Q: What surface does the nanobody cover on this histidine kinase from Fusobacterium? Here are the starting sequences.

Target: MMIGIFNKTEITVHLAQEYLDFPMVSRSLARRILSNIDKFKVVFLDFENIETIGQGFADEIFRVFKNKHPEISVIPLNTNEEIDFMIKRATNTKF

Nanobody: QVQLQESGGGLVQAGDSLRLSCAASGRLSNVYFMGWFRQAPGKEREFVAGIDLSTDITHYADFVKGRFTISRDNVKNTVYLQMNSLKPEDTAVYYCAAFDLLEPGSSSRSNPYWGQGTQVTVSS

Modelled complex:
């Protein structure tokens, strides 16, 4: 019996704690973060103590991943205005 | 810049149903996700259900197990939580949350925006 399957709807990723000392700038770090979350449906990404993110990082998470997995909602938490700007820019990018 | 008002809570018996409402007002154009969270005494606030406003895809925490349904009315800017087959362990304050992105240069920020909460009490 696969009891654990029913307990995997949402996850919170605390970025500063889980990726200590990693700058949030590259697509490769974004892909590393995303590699274990595609089995969840709601992902809360906690940006507490993250001051900035890179364009490639934001694009990989909020545009590329979203296009591949429209059924998964990635919800940024505790962002500042610079991070929000980068996210909004990435989500408004078209193919 | 988003105001949320919950209603519909109350005291009910196990097995009963309730419908919660969350009326949203203010600057809603950047709101991309709305949801319900709950907090029981001595516990942390936990996700219950959410709706992605760009896709209308709904999400539910594992403990919901098909008992709750989230929906929205875009004309009224209202999100609903239909709660069926209520159990004593569903007793909590239920909070509506709205998630938006700020414009560059904004001096005010709350994310998510929270309502004041509505009490749901389920007696055995």
């Amino acid at each position: 019996m696969m009891i654990g399957i029913f307990n995997k709807t949402e996850i919170t990723v605390h970025l500063a704690q889980e990726y200590l000392d990693f700058p949030m700038v590259s697509r490769s770090l974004a892909r590393r973060i995303l590699s274990n979350i595609d089995k969840f449906k709601v992902v809360f990404l906690d940006f507490e103590n993250i001051e900035t993110i890179g364009q490639g990082f934001a694009d990989e998470i909020f545009r590329v991943f979203k296009n591949k997995h429209p059924e998964i909602s990635v919800i940024p938490l505790n962002t500042n205005e610079e991070i929000d700007f980068m996210i909004k820019r990435a989500t408004n990018t078209k193919f | 810049q988003v105001q949320l008002q919950e209603s519909g809570g109350g005291l009910v018996q196990a097995g009963d149903s309730l419908r919660l409402s969350c009326a949203a007002s203010g600057r809603l154009s950047n709101v991309y996700f709305m949801g319900w969270f709950r907090q029981a005494p001595g516990k942390e606030r936990e996700f219950v259900a959410g709706i992605d406003l760009s896709t209308d895809i709904t999400h539910y925490a594992d403990f919901v197990k098909g008992r709750f349904t989230i929906s929205r009315d875009n004309v009224k800017n209202t999100v609903y939580l239909q709660m069926n087959s209520l159990k004593p362990e569903d007793t909590a304050v239920y909070y509506c949350a709205a998630f938006d992105l700020l414009e560059p240069g904004s001096s005010s920020r709350s994310n998510p925006y929270w309502g004041q909460g509505t009490q749901v009490t389920v007696s055995s």

A: It covers a largely hydrophobic patch of target strands (V42, F44, I75, P76, L77), a helix bearing E81, D84 and K88, and the loop around T9. Numbering runs sequentially along each chain, not by an antibody scheme. Every structure here, and every gain, loss or tie, is computed rather than measured.

Q: The first candidate swaps F99K and G105S in the binder's CDR3. F99 rests on target F44, I75 and L77, and G105's backbone hydrogen-bonds to E81. What happens?

A: Predicted binding is greatly reduced, and no reliable pose emerges. A charge on that hydrophobic patch is probably costly, though the serine may contribute.

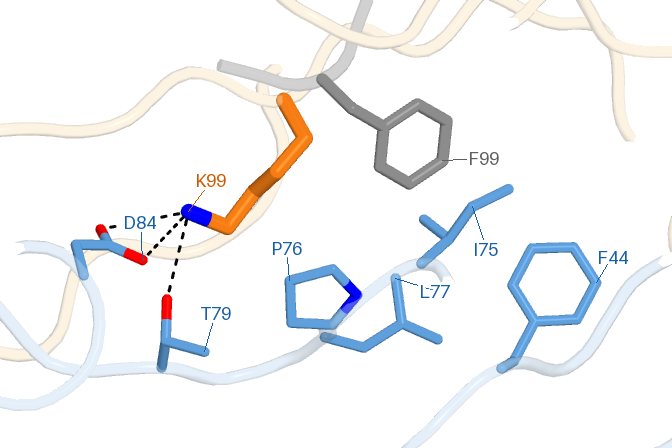
F99K beside target F44, I75 and L77, with the old side chain gray, the new one orange and target residues blue. Dashes in these pictures mark polar contacts in a single prediction; the discussion ignores those that don't recur across predictions.

Q: What about Y32I in CDR1 with L101F? Y32 lies against target I75 and P76, and L101 against D84, I87 and K88.

A: Predicted binding is improved, making this the best design so far. I32 keeps only P76, while F101 adds P76 to leucine's contacts, and binder F33 gains V42 and F44. The larger ring may bridge helix and strand, but neither swap can take sole credit.

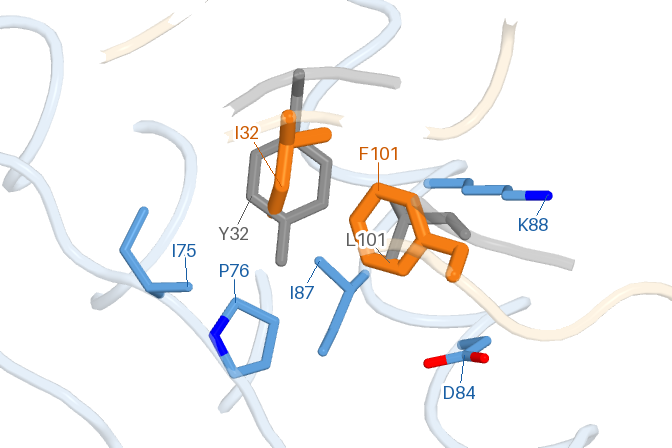
Y32I and L101F with target I75, P76, D84, I87 and K88.

Q: With those carried forward, CDR1's F33 touches target V42, F44, S73 and I75. How does F33I fare?

A: It sharply reduces predicted binding and leaves the pose uncertain. Isoleucine is hydrophobic too, but probably cannot cover what a flat ring does.

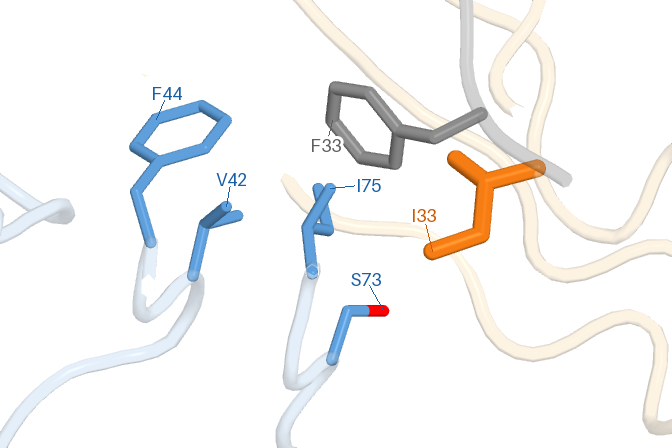
F33I with target V42, F44, S73 and I75.

Q: And F33L with F101L, replacing the rings on that strand patch and on target P76 and the helix?

A: Predicted binding is far below that of the best design so far. L33 reaches only I75, and L101 only I87 and K88. Both leucines seem to leave surface uncovered.

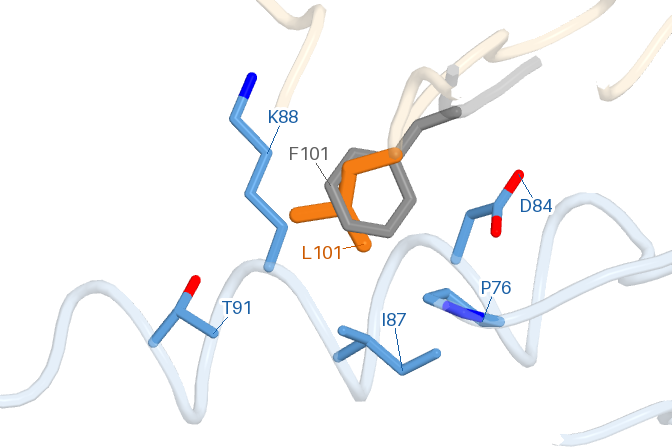
F101L with target P76, D84, I87 and K88.

Q: Suppose F99L joins F101I. F99 sits on target F44, I75 and L77, with F101 spanning P76 and the helix.

A: The pair greatly reduces predicted binding. L99 loses F44 and I101 keeps only D84, despite new hydrogen bonds from binder R109 to the target backbone. The lost packing at 101 is a plausible cause, though not an isolated one.

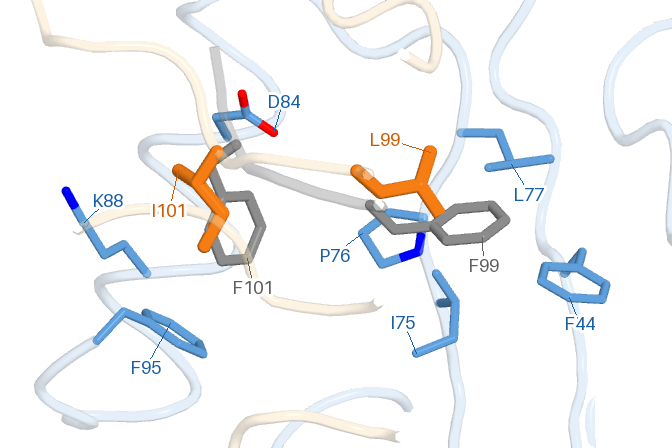
F99L and F101I with target F44, I75, P76, L77, D84 and K88.

Q: What of F33L with G105T, changing the ring on the target's strands and the glycine bonded to E81?

A: Predicted binding is much reduced, with no dependable pose. Losing the ring may suffice, and threonine could also restrict a backbone that glycine leaves flexible.

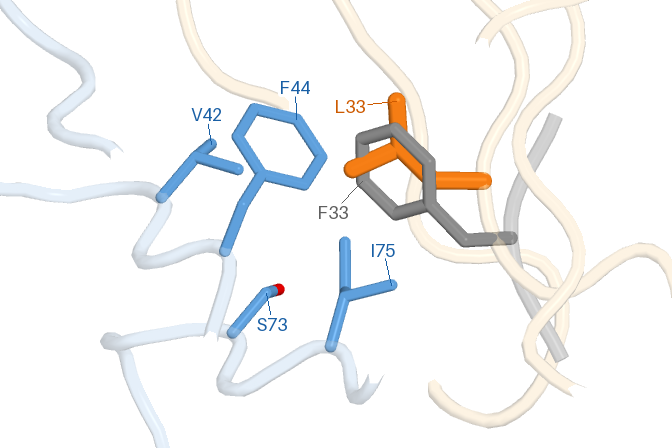
F33L with target V42, F44, S73 and I75.

Q: Another candidate has F101Y and P104K. F101 contacts target P76, D84, I87 and K88, while P104 only grazes E81.

A: Here predicted binding is reduced. Y101 retains D84 and I87, K104 still only grazes E81, and binder I32 and F33 lose P76 and F44 respectively. The added hydroxyl may shift the ring and its neighbors, though the lysine could matter too.

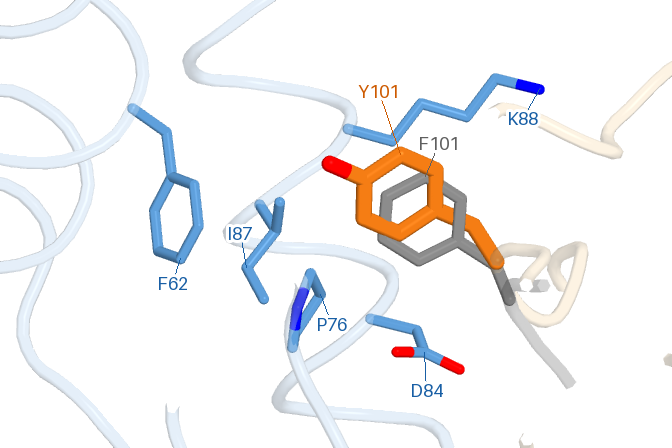
F101Y with target P76, D84, I87 and K88.

Q: How about F33V alone, where the ring meets target V42, F44, S73 and I75?

A: The result is a steep reduction in predicted binding and no trustworthy pose. Valine is presumably too short to span those residues.

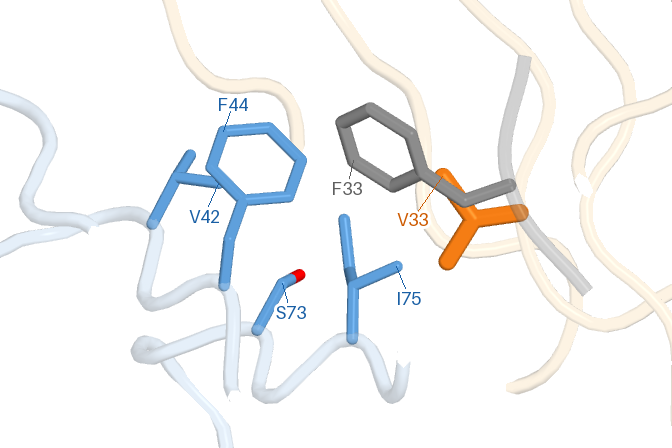
F33V with target V42, F44, S73 and I75.

Q: And F33W, a bigger ring on the same patch?

A: Predicted binding is again greatly reduced. W33 touches F44 and I75, but binder D52 and H59 lose their packing against target S73, and I32 loses P76. The bulk probably displaces its neighbors, suggesting that size matters as well as aromaticity.

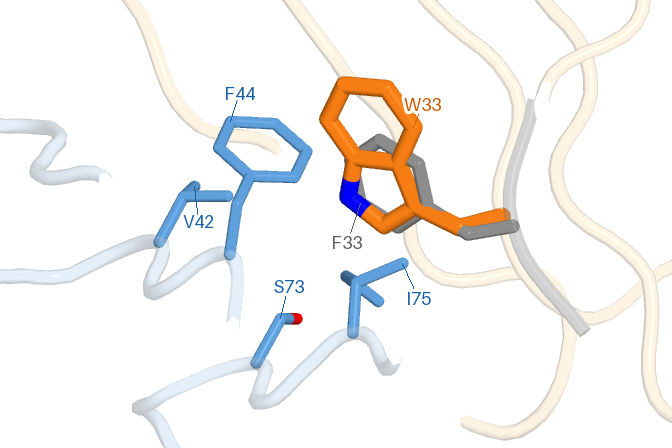
F33W with target V42, F44, S73 and I75.

Q: CDR2's H59 lies on target K41 and V42 and hydrogen-bonds to S73. What if H59L accompanies F101K, which replaces the ring on the helix?

A: Predicted binding is heavily reduced, and the binder has no convincing placement. Leucine cannot make histidine's hydrogen bond, and lysine would put a positive charge near target K88. Either could be responsible.

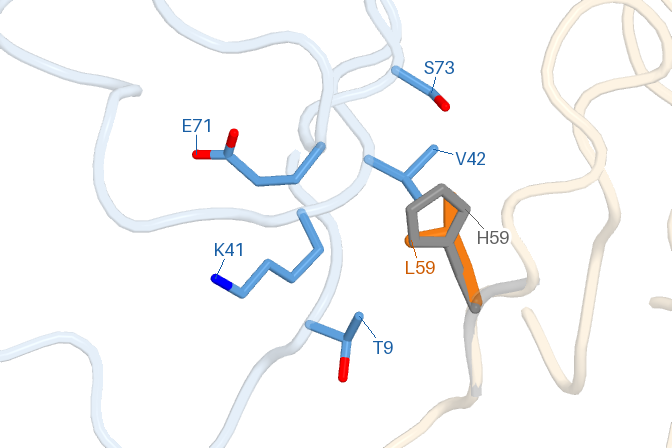
H59L laid onto the earlier design's pose, with target K41, V42 and S73.

Q: Take F33T with L102K. F33 covers the strand patch, and L102's backbone bonds to target D84.

A: This brings a large reduction in predicted binding, again without a reliable pose. Small, polar threonine probably replaces the ring poorly, so little can be concluded about the lysine.

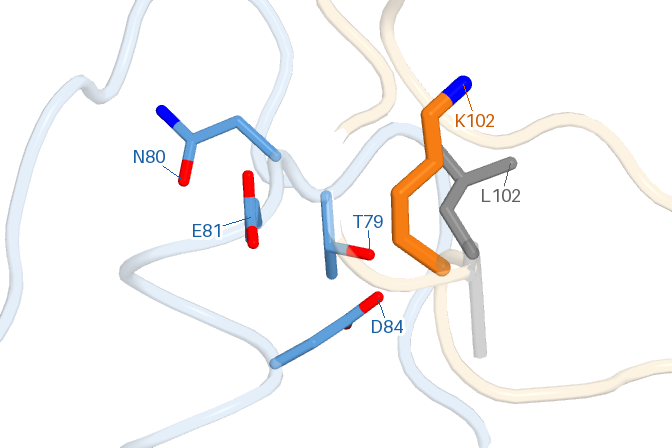
L102K with target T79, N80, E81 and D84.

Q: What about L102V and G105S, whose old residues bond through their backbones to target D84 and E81?

A: Predicted binding is reduced. V102 keeps its bond, but S105 has no lasting target contact. The loop may sit less well on the helix, through either swap.

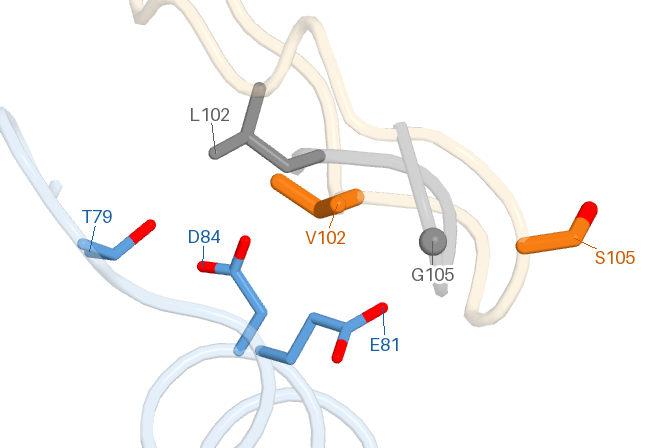
L102V and G105S with target T79, E81 and D84.

Q: And F99Y with P104L? F99 covers target F44, I75 and L77, and P104 brushes E81.

A: Together they reduce predicted binding. Both positions keep their contacts, while binder D62 loses hydrogen bonds to target K8 and T9. The local contacts do not explain that distant change.

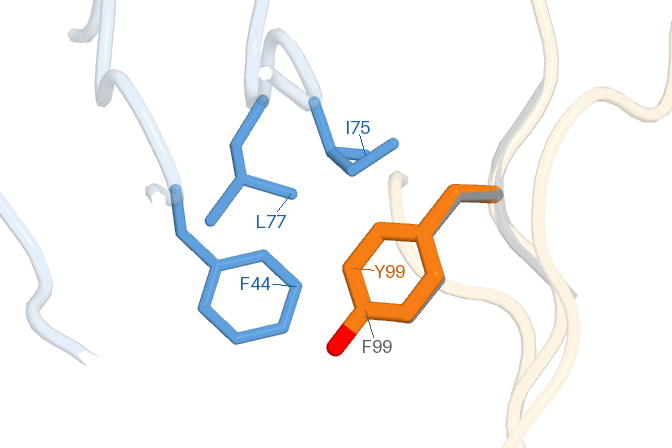
F99Y with target F44, I75 and L77.

Q: What does F99V do by itself on those same hydrophobic residues?

A: It improves predicted binding and becomes the best design so far. V99 keeps I75 and L77 but loses F44, and binder F33 loses V42. Meanwhile binder R109 hydrogen-bonds to the backbone of target F47 and I50, and binder S110 to that of T79. A smaller side chain may let CDR3 settle closer. F99L also came with those R109 bonds, but its partner swap removed the ring at 101.

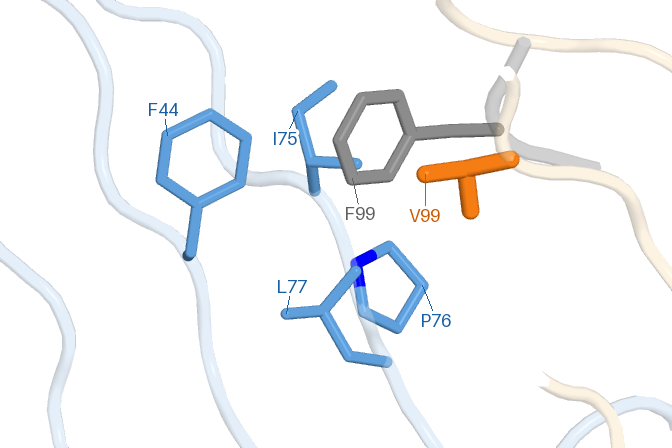
F99V with target F44, I75, P76 and L77.

Q: Building on V99, consider G105S with R109P. G105 bonds to target E81. R109 bonds to the backbone of target F47, I50 and N78, and forms a salt bridge with E51.

A: Predicted binding is reduced. S105 keeps the E81 bond, but P109 merely brushes N78, and binder S110 loses T79. Proline cannot donate arginine's hydrogen bonds or supply its charge, which is the likelier cause.

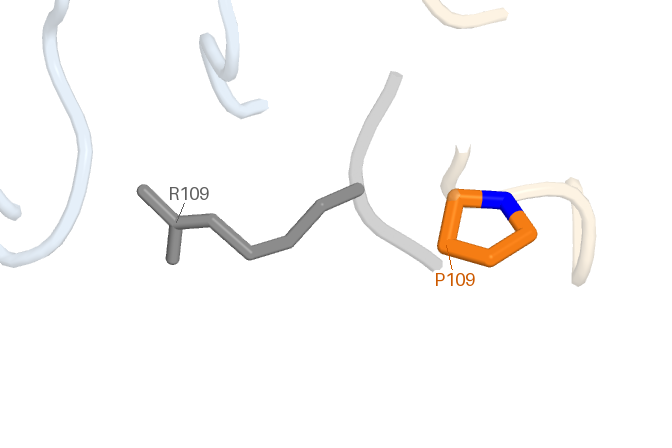
R109P, with the old binder laid onto the new pose and no target residue close enough to draw.

Q: How about S54K in CDR2 with E103D? S54 has no stable target contact, and E103 by now only skims E81.

A: Predicted binding is improved, so this is now the best design so far. K54 still has no stable contact, and D103 only skims E81. Binder R109 trades its bonds to target F47 and I50 for one to T79, and binder N111 bonds to N78. The effect may be indirect, and the contacts do not say which swap matters.

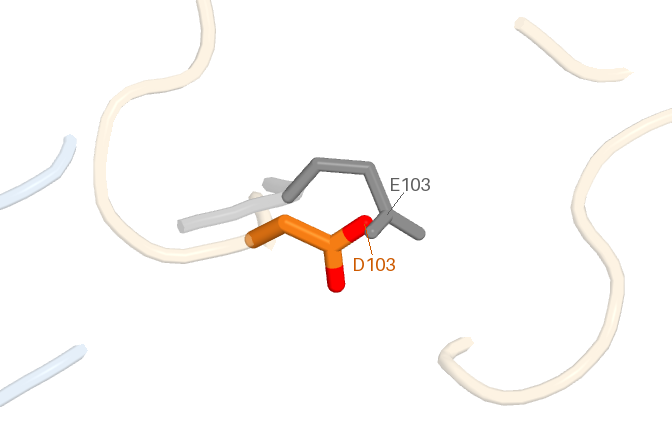
E103D, with no target residue close enough to draw.

Q: CDR2's D52 forms a salt bridge with target K66 and a hydrogen bond with S73. What does D52N do?

A: Predicted binding is essentially unchanged, and the best design so far keeps D52. N52 holds S73 but loses the salt bridge, suggesting that the charge adds little.

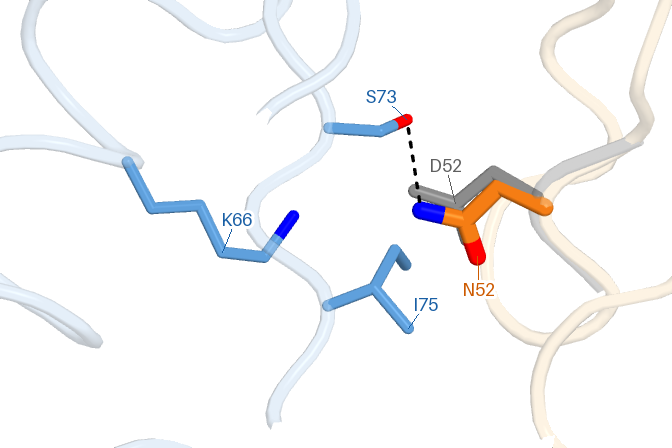
D52N with target K66, S73 and I75.

Q: Which design is best overall?

A: The one carrying Y32I, S54K, F99V, L101F and E103D. Its predicted binding is greatly improved over the start, and its interface is modelled with confidence.

Its sequence is: QVQLQESGGGLVQAGDSLRLSCAASGRLSNVIFMGWFRQAPGKEREFVAGIDLKTDITHYADFVKGRFTISRDNVKNTVYLQMNSLKPEDTAVYYCAAVDFLDPGSSSRSNPYWGQGTQVTVSS

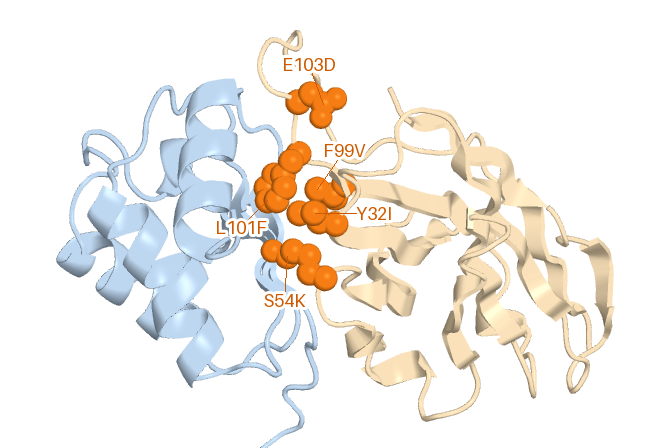
The whole final complex, with the target pale blue, the binder pale orange and side chains that differ from the start as orange spheres.

Q: So what does this target want from a binder?

A: The predictions favor phenylalanine at binder position 33, over target F44 and I75, and a small hydrophobic valine at 99, on I75 and L77. They also favor phenylalanine at 101, spanning P76 and the helix, though that position always changes alongside another.

Around this core, the best design keeps polar contacts: binder H59 and D52 to target S73, the backbones of L102 and G105 to the helix, and R109 to T79 and D84. Asparagine serves about equally at 52. In the framework, binder F37 rests on target F44 and D62 bonds to T9, but neither is tested.

The predictions argue most clearly against smaller or bulkier side chains at 33. With less certainty, since these swaps come in pairs, they disfavor lysine at 99 or 101, proline at 109, and replacing H59 or G105.